The target was the arsenical resistance operon trans-acting repressor ArsD from Escherichia coli.

Target sequence: MKMLTVFDPAMCCSTGVCGSDVDQVLVNFSADVQWLKGRGVQIERYNLAHEPMSFVENEKAKAFLEASGAEGLPLLLLDGETVMAGRYPKRAELARWFGIPLEKVGLASTSCCGGKTSCC

Starting antibody Fv, numbered sequentially along each chain: VH: EVQLVQSGAEVKKPGASVKVSCKASGYTFTSYAMHWVRQAPGQGLEWIGYISPSNGETTYRRKFQGRVTMTADTSTSTVYMELSSLRSEDTAVYYCARDTSKRYYPQAGAYWGQGTLVTVSS VL: DVQVTQSPSSLSASVGDRVTITCRSSQSDKFLRRLISFSWYLHKPGKAPQLLIYEASKRASGVPDRFSGSGSGTDFTLTISSLQPEDFATYYCQQTGIIPLTFGQGTKVEIK

Predicted complex (target, then binder):
Amino acid sequence: MKMLTVFDPAMCCSTGVCGSDVDQVLVNFSADVQWLKGRGVQIERYNLAHEPMSFVENEKAKAFLEASGAEGLPLLLLDGETVMAGRYPKRAELARWFGIPLEKVGLASTSCCGGKTSCC
Amino acid sequence: EVQLVQSGAEVKKPGASVKVSCKASGYTFTSYAMHWVRQAPGQGLEWIGYISPSNGETTYRRKFQGRVTMTADTSTSTVYMELSSLRSEDTAVYYCARDTSKRYYPQAGAYWGQGTLVTVSS
Amino acid sequence: DVQVTQSPSSLSASVGDRVTITCRSSQSDKFLRRLISFSWYLHKPGKAPQLLIYEASKRASGVPDRFSGSGSGTDFTLTISSLQPEDFATYYCQQTGIIPLTFGQGTKVEIK
């Protein structure tokens, strides 16, 4: 069973939606995490402001902070191995990591144009 | 102007619970975290925790974990703090305070409610 | 938990004096201490605390220029350049970078 570990930057909450500006990337990622959890995927997220010791106690996260600083976050580990740093994955990337068919991920949930295949 | 108006004083017995309200006005309620801070007689300020009203996520100081519950009602722009299993040491003035920071996480209490005295006596 | 040591616990001063209050964080880890910052509050009996400084050095709205904050890492300072009659109060610092957001013990500034 694959496990995703996410080392988040300092945030007020899991979506970062607690200030005047909404970070759509974080909102999308949090929705994708719920989608994966609904499929039984083990996901752990650590917030640097809330769980700083989790960063220092994980050898990969500690080494990452030494090399890149907190500005380099987020850091994502799949089964303890680095798969991404500095940005959040899209749903399609998560689907590939867990072997989920891309057809179920869906492109554009609504048709924007009658009779045309691309719009929006 | 930003205003935080708290519920009135409470007198409770040991073992009871208290729920203090903090009604916010003058700003976008969901854009800022709300802290709770208390001051017992003759003591300094003590941070209890905060709530992020946009999604209801909470963070509590460890000593209050399991005894404190913070909730937010976005329809009334009101935050609540409930403290259970009260002891005489919980006698304090309780303040709500809105964060100043527009960053990802809370930094400071920029605006404060008037305070609510909670007295716990046998 | 990050411990906060505030000093002095009290001081006596006259109008016009320069006053300096210090807070120190116990967080010595070289990565985590960079997250440490401080806010400063003025507190008078019967009133809610008033924010003076946040993010170590930023003055809150309406706070006079005589209040300034500085510091980084483990040591942070509030300076009042010329004490005024309304500045006699208790001052608190608060660590704001890492949960819990711990207050210092307070510094009572009294008229000499």
């Amino acid at each position: 069973m694959k496990m995703l570990t996410v080392f988040d930057p300092a945030m007020c909450c899991s979506t970062g939606v607690c200030g005047s500006d909404v970070d759509q990337v974080l909102v999308n990622f949090s929705a994708d995490v719920q989608w994966l959890k609904g499929r039984g995927v083990q996901i752990e997220r650590y917030n640097l402001a809330h769980e700083p010791m989790s960063f220092v106690e994980n050898e990969k996260a500690k080494a990452f902070l030494e090399a890149s600083g907190a500005e380099g976050l987020p850091l994502l580990l799949l089964d303890g191995e680095t798969v991404m740093a500095g940005r959040y994955p899209k749903r399609a990337e998560l689907a590939r990591w867990f072997g989920i068919p891309l057809e179920k991920v869906g492109l554009a949930s609504t048709s924007c144009c009658g009779g045309k295949t691309s719009c929006c | 102007e930003v205003q935080l108006v708290q519920s009135g004083a409470e007198v409770k017995k040991p073992g009871a619970s208290v729920k203090v309200s903090c009604k916010a006005s003058g700003y976008t309620f969901t854009s800022y975290a709300m802290h709770w801070v208390r001051q017992a007689p003759g003591q300094g300020l003590e941070w209890i925790g905060y709530i992020s009203p946009s999604n209801g996520e909470t963070t509590y100081r460890r000593k209050f974990q399991g005894r404190v519950t913070m909730t937010a009602d976005t329809s009334t722009s009101t935050v609540y703090m409930e403290l259970s299993s009260l002891r005489s040491e919980d006698t304090a003035v309780y303040y709500c305070a809105r964060d100043t920071s527009k960053r990802y996480y809370p930094q400071a209490g920029a605006y404060w409610g008037q305070g609510t005295l909670v007295t716990v006596s046998s | 938990d990050v411990q906060v040591t505030q000093s002095p616990s009290s001081l006596s001063a006259s109008v016009g004096d320069r006053v300096t209050i210090t807070c120190r964080s116990s967080q010595s880890d070289k990565f985590l201490r960079r997250l440490i910052s401080f806010s400063w509050y003025l507190h008078k009996p019967g009133k809610a605390p008033q924010l003076l400084i946040y993010e170590a050095s930023k003055r809150a709205s309406g706070v006079p220029d005589r209040f300034s904050g500085s510091g980084s890492g483990t040591d942070f300072t509030l300076t009042i350049s010329s004490l005024q009659p309304e500045d006699f109060a208790t001052y608190y610092c608060q660590q704001t970078g890492i949960i819990p957001l711990t207050f210092g013990q307070g510094t009572k500034v009294e008229i000499k």

All structures were predicted, and each effect was derived by comparing computed interfaces rather than by measurement.

The first candidate, heavy S54M with light F31R/I98M, amounted to a predicted downgrade to binding. Neither it nor the starting design could be placed reliably on ArsD, so contacts offered no explanation. The starting design remained the template, the best design so far.

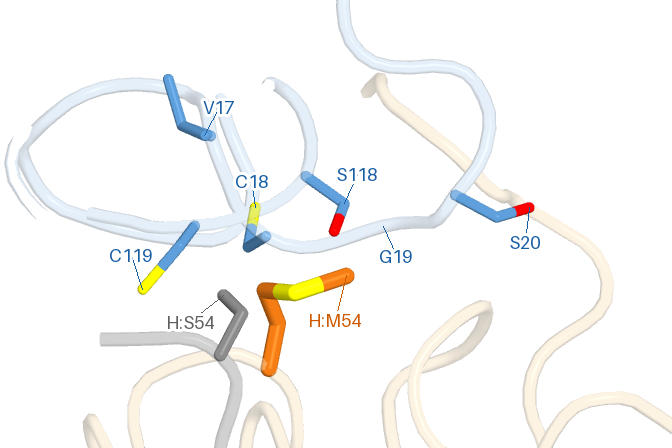
Heavy S54M near target V17 to S20, with the old side chain gray, the new one orange and target residues blue. These views use one predicted model apiece and draw its polar contacts as dashes; the discussion ignores those that don't recur across predictions.

Carrying heavy K102F and light G97Y, the binder was predicted to bind like the template. Its position on the target was still uncertain, and neither aromatic side chain was kept.

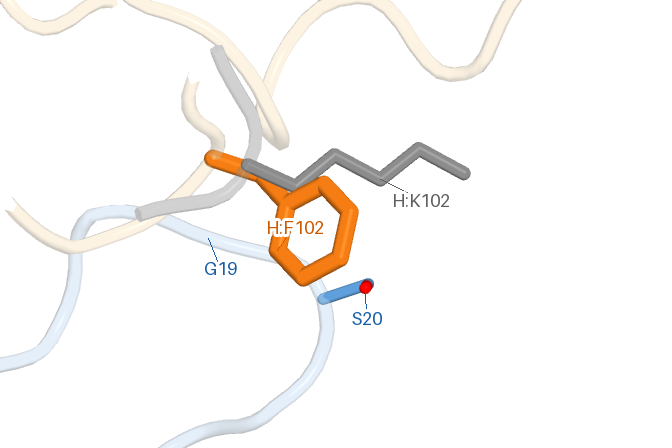
Heavy K102F with target G19 and S20.

One would expect the heavy S101P/Y105M candidate to bind more tightly than the template. A credible binding mode emerged, with heavy M105 in CDR-H3 lying against target A10, while heavy P101 made no consistent contact. Proline may have restricted the loop's shape, or flexible methionine may have fitted more easily than tyrosine, but their effects were not separated. This became the template.

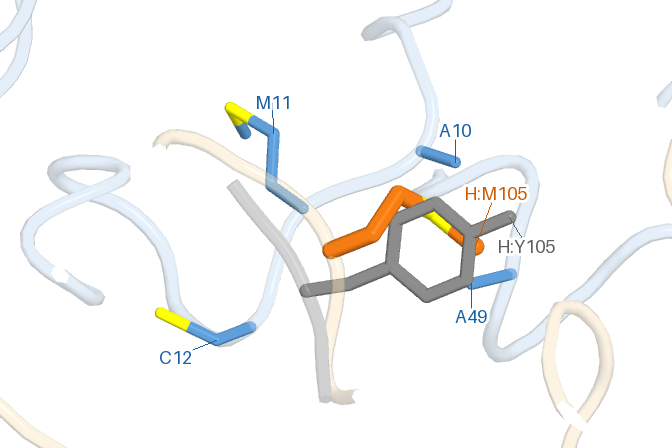
Heavy Y105M with target A10, M11, C12 and A49.

With heavy S54K/R103Y, modelled engagement of the target waned. In the template, heavy S54 touched target V17, while heavy R103 shared a backbone hydrogen bond with target C18 and lay against target D21 and D23. The candidate had no dependable placement, possibly because a positive charge was removed from beside those acids, or because lysine suited the valine poorly.

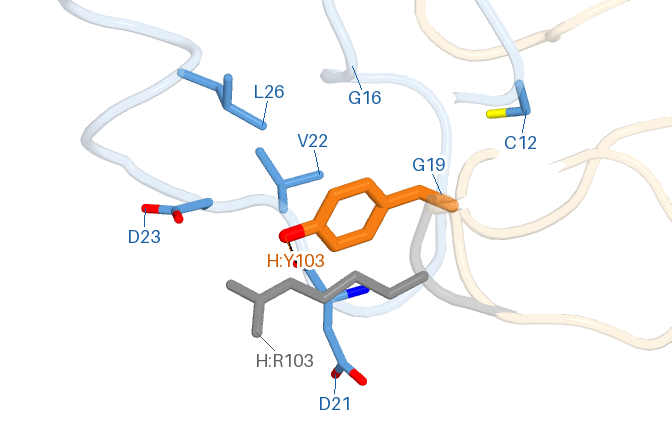
Heavy R103Y with target G19, D21, V22 and D23.

Light F31L was a predicted upgrade to binding. In CDR-L1, phenylalanine had contacted the target's helical residues L65 and E66; leucine kept both and added target K62. The smaller, branched side chain probably fitted better among the target leucine and the hydrocarbon portions of its charged neighbours. The mutation was carried forward.

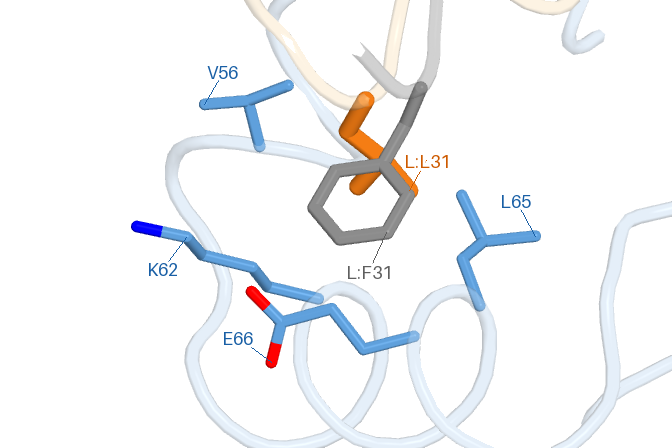
Light F31L with target V56, K62, L65 and E66.

Carrying heavy P101L and light L35V/I98M, the binder was predicted to bind worse than the template. Light positions 35 and 98 still met target L48 and P52, respectively, and heavy 101 remained peripheral. Elsewhere, heavy Y104 lost target L26 but gained a hydrogen bond to the backbone of target D23. These mixed changes revealed no clear cause.

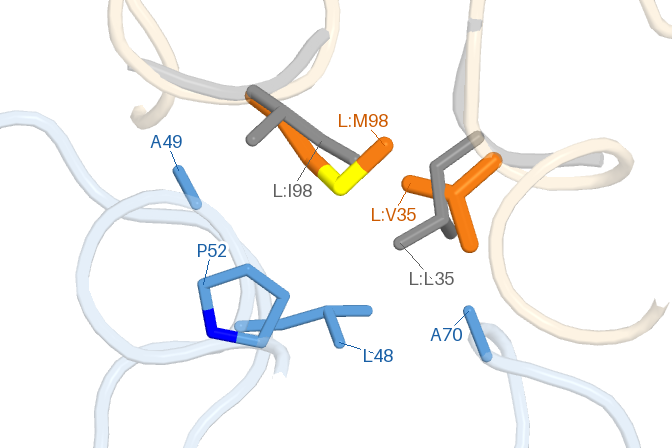
Light L35V/I98M with target L48, A49, P52 and A70.

The candidate with heavy Y104I and light L31F/L35F would be expected to bind more weakly than the template. Heavy Y104 had touched target M11, G16, D23 and L26, hydrogen bonding to D23 and the target C12 backbone. Isoleucine, lacking the ring and hydroxyl, met only target A10 and the M11 backbone. Both light phenylalanines added contacts, but one reversed the earlier favorable mutation, so either chain could have contributed.

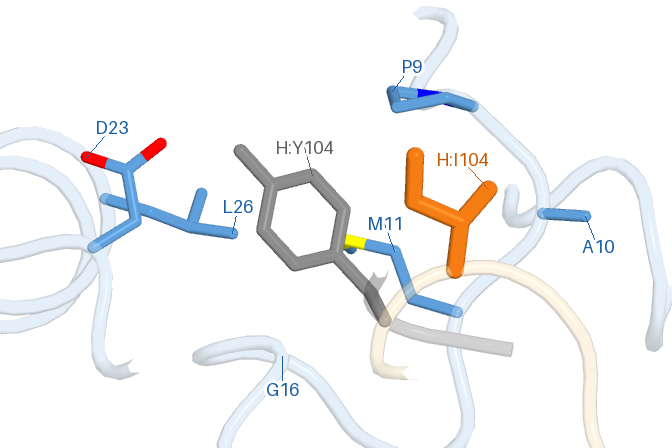
Heavy Y104I with target A10, M11, D23 and L26.

With heavy P106L and light D29L/L31Q, predicted engagement fell sharply. Light Q31 formed a hydrogen bond to target E66 but gave up leucine's contact with target L65. Heavy L106 reached target C12, and light L29 met target M53 and V56, while heavy-chain contacts with target A10, C13 and V17 were lost. Polarity at light 31 may have been costly, as may the removal of light D29.

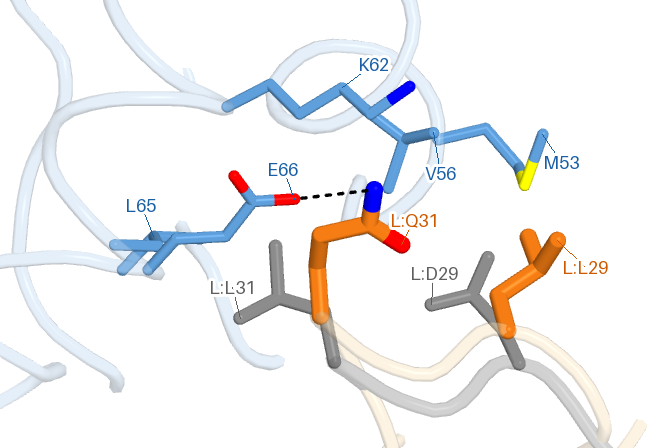
Light D29L/L31Q with target M53, V56, K62, L65 and E66.

Heavy M105L/P106L with light I99V was roughly neutral for predicted binding. Heavy 105 lost target A10 as heavy 106 gained target C12, perhaps an even trade. Light V99 preserved the backbone hydrogen bond to target A49. The template was unchanged, but tolerance of heavy P106L here pointed toward the light mutations as the previous candidate's problem.

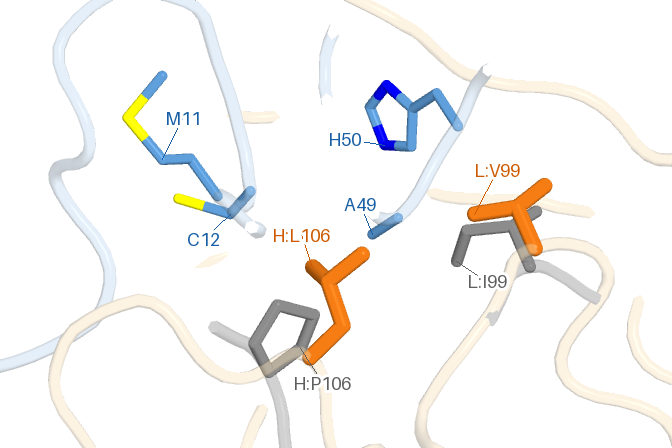
Light I99V and heavy P106L with target M11, C12, A49 and H50.

Carrying heavy T30W/S31V/Y32L in CDR-H1, the binder was modelled as binding worse than the template. Tryptophan settled against target V17 and V22, and leucine against target G19, but the backbone hydrogen bond between heavy 31 and G19 disappeared. The added hydrophobic contact may not have compensated for a poorer backbone fit along this target loop.

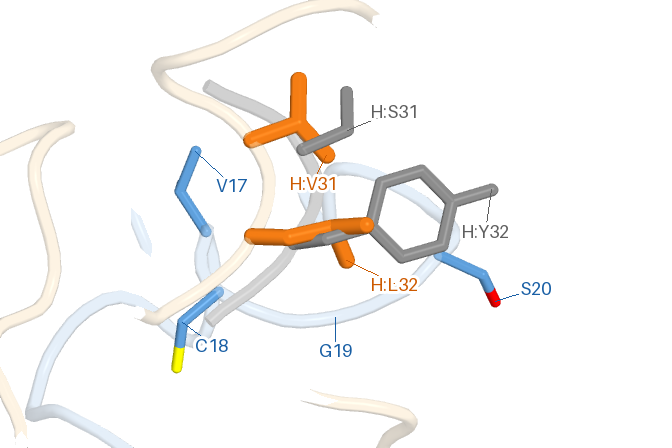
Heavy S31V/Y32L with target V17 to S20.

One would expect the candidate with heavy P106Y and light I36L/I98F to bind more tightly than the template. In CDR-L3, light I98 had touched target P52, whereas phenylalanine spanned target L48 and P52. Heavy 106 and light 36 had no persistent contacts before or after. Broader coverage of that nonpolar patch was a plausible, though unisolated, cause. All three mutations were kept, despite heavy Y104 losing its hydrogen bond to target D23.

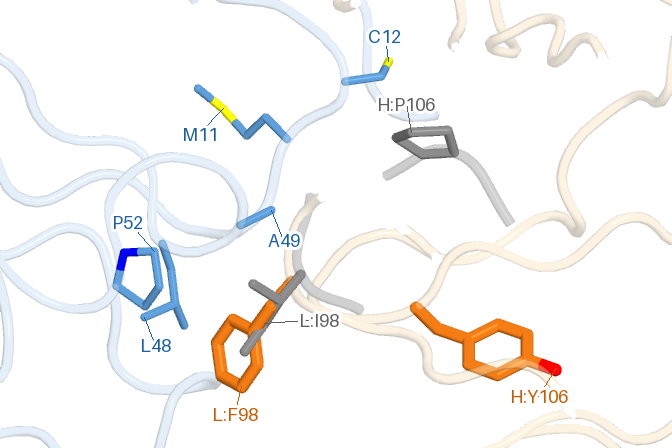
Light I98F and heavy P106Y with target M11, C12, L48 and P52.

With heavy N55H and light R34N/I99Y, computed engagement persisted essentially unchanged. Heavy 55 exchanged a hydrogen bond to target T15 for packing against target T15 and V17. Light R34 had only grazed the target, leaving little to lose, and light Y99 reproduced isoleucine's contacts with target A49 and H50. The template was retained.

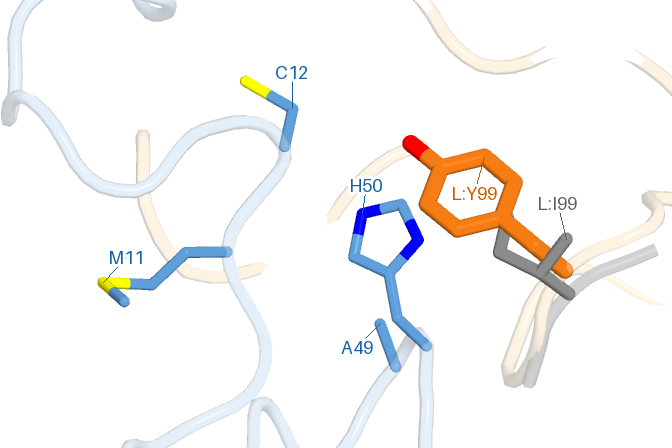
Light I99Y with target M11, C12, A49 and H50.

Heavy Q107M with light D29V represented a downgrade to predicted binding. Heavy 107 had no regular partner in either form, and light 29 touched target V56 in both. In CDR-H2, however, heavy N55 and E57 lost hydrogen bonds to target T15 and S14, suggesting an indirect effect on how the binder sat.

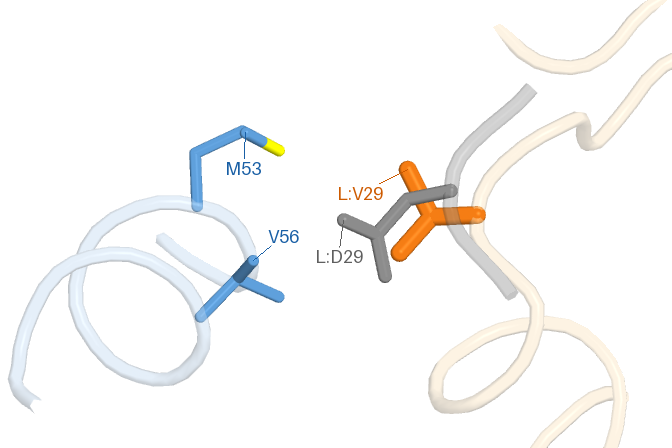
Light D29V with target M53 and V56.

Carrying light D29W/L32V, the binder was predicted to bind far worse than the template. Light D29 had rested against target V56, and light L32 against target P52 and V56; the candidate could no longer be positioned with confidence. Bulky tryptophan may have crowded this helical surface, or the shorter valine may have failed to reach it.

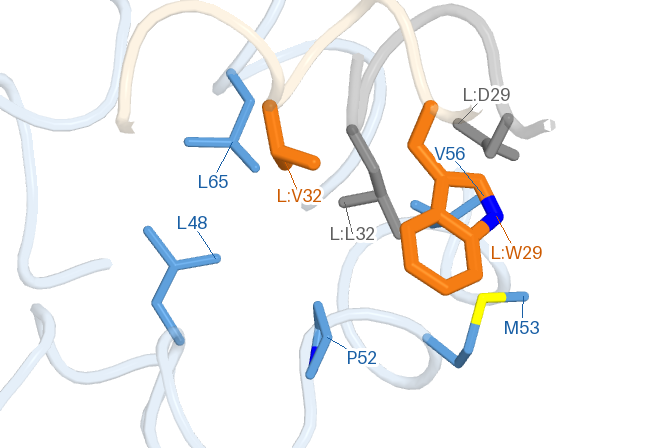
Light D29W/L32V with target P52, M53 and V56.

The candidate with heavy S52N/M105Y and light A56T would be expected to bind about as tightly as the template. Heavy 52 shifted from target C12 and C13 to target V17 and a hydrogen bond with target T15. Heavy Y50 lost its hydrogen bonds while heavy T59 and R103 gained others, perhaps balancing the change. Neither heavy Y105 nor light T56 made lasting contact, and the candidate was set aside.

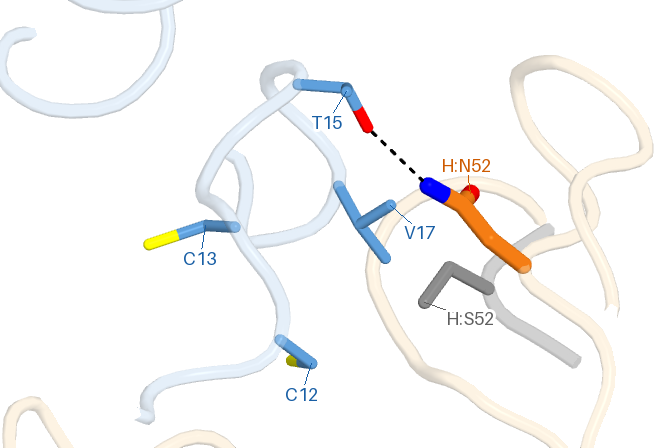
Heavy S52N with target C12, C13, T15 and V17.

With heavy S52V/K102G and light G97T, predicted engagement intensified slightly. Heavy V52 gave up serine's hydrogen bond to the target C12 backbone but packed against both target C12 and C13, whose fairly nonpolar side chains may have suited valine. Heavy Y32 also gained target S20. Heavy 102 still lacked a stable partner, and light 97 only brushed target A49. The small gain could not be assigned to one mutation, and all three entered the template.

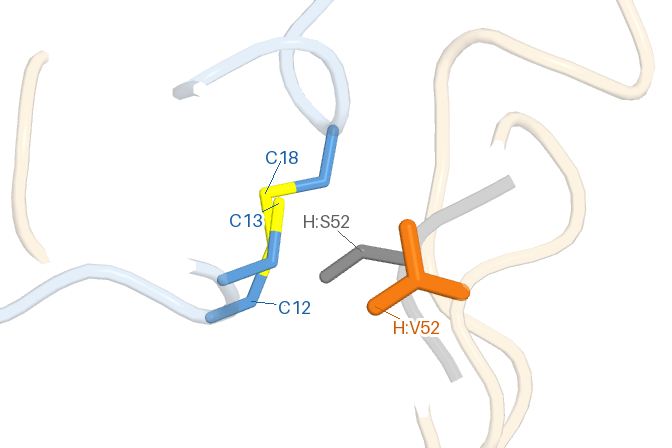
Heavy S52V with target C12, C13 and C18.

Heavy M105Y/Y106F with light L35F was effectively neutral for modelled binding. Heavy Y106, which by now lay against target M11 and C12, gave way to a ring contacting target C12 and A49, suggesting that its hydroxyl was dispensable. Light 35 moved from target L48 to target L65 and A70, and heavy 105 lost a marginal contact with target A10. The template stood.

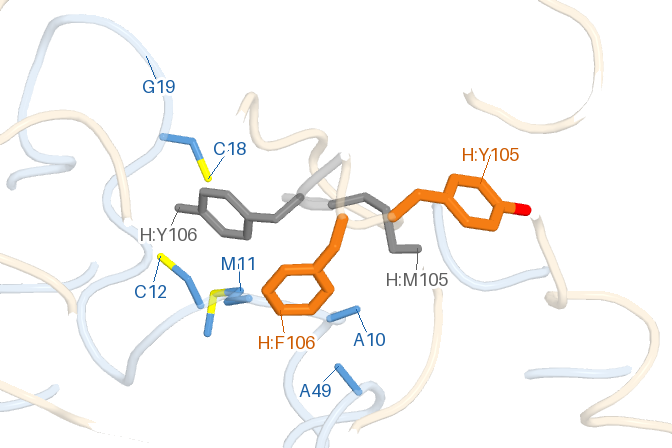
Heavy M105Y/Y106F with target A10, M11, C12 and A49.

Carrying light I99V alone, the binder was predicted to bind like the template. Both residues touched target H50 and made the backbone hydrogen bond to target A49, an interaction that need not depend on side-chain length. The mutation was not adopted.

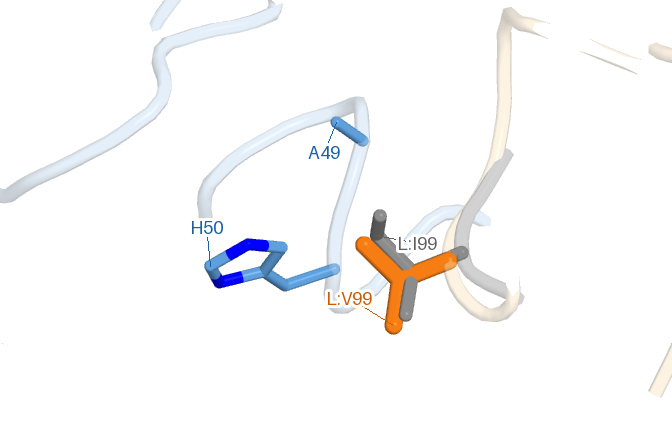
Light I99V with target A49 and H50.

The best design overall carried heavy S52V/S101P/K102G/Y105M/P106Y and light F31L/I36L/G97T/I98F. It was predicted to bind far better than the starting design, although its interface was modelled with only moderate confidence.

Final sequence: VH: EVQLVQSGAEVKKPGASVKVSCKASGYTFTSYAMHWVRQAPGQGLEWIGYIVPSNGETTYRRKFQGRVTMTADTSTSTVYMELSSLRSEDTAVYYCARDTPGRYMYQAGAYWGQGTLVTVSS VL: DVQVTQSPSSLSASVGDRVTITCRSSQSDKLLRRLLSFSWYLHKPGKAPQLLIYEASKRASGVPDRFSGSGSGTDFTLTISSLQPEDFATYYCQQTTFIPLTFGQGTKVEIK

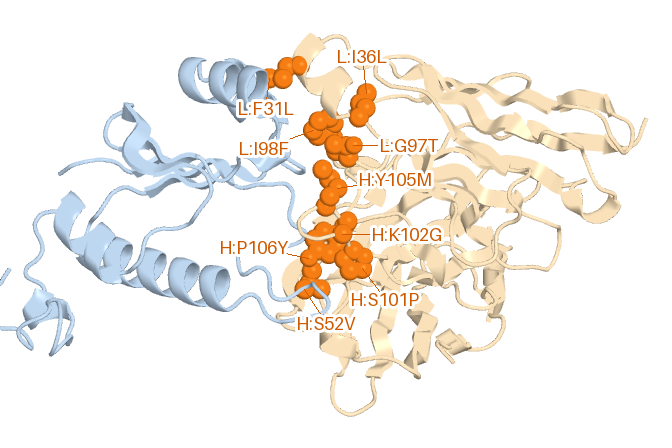
The whole final complex, with the target pale blue, the binder pale orange and side chains that differ from the start as orange spheres.

The predictions favored a light chain presenting well-fitted nonpolar side chains to ArsD's helices and the adjoining loop. The clearest preference was leucine over phenylalanine at light 31, against target K62, L65 and E66. Light L32, L35 and an aromatic F98 covered the patch formed by target L48, P52 and V56. Light 99 bonded through its backbone to target A49 and accepted isoleucine, valine or tyrosine.

On the heavy chain, the favored design followed the target loop from P9 to S20. Heavy V52 and the aromatic Y32, Y50, Y104 and Y106 supplied packing, while heavy Y50, S54, N55, E57 and the S31 backbone supplied hydrogen bonds. Heavy P101 may have helped shape CDR-H3, whereas heavy 105 tolerated several side chains.

The predictions argued against hydrophobic replacements for light D29, glutamine at light 31, valine at light 32 or 35, long side chains at heavy 54, a more hydrophobic CDR-H1, and replacing heavy P101, R103 or Y104. Each of these cautions came from combined mutations and was therefore less certain than the preference for leucine over phenylalanine at light 31.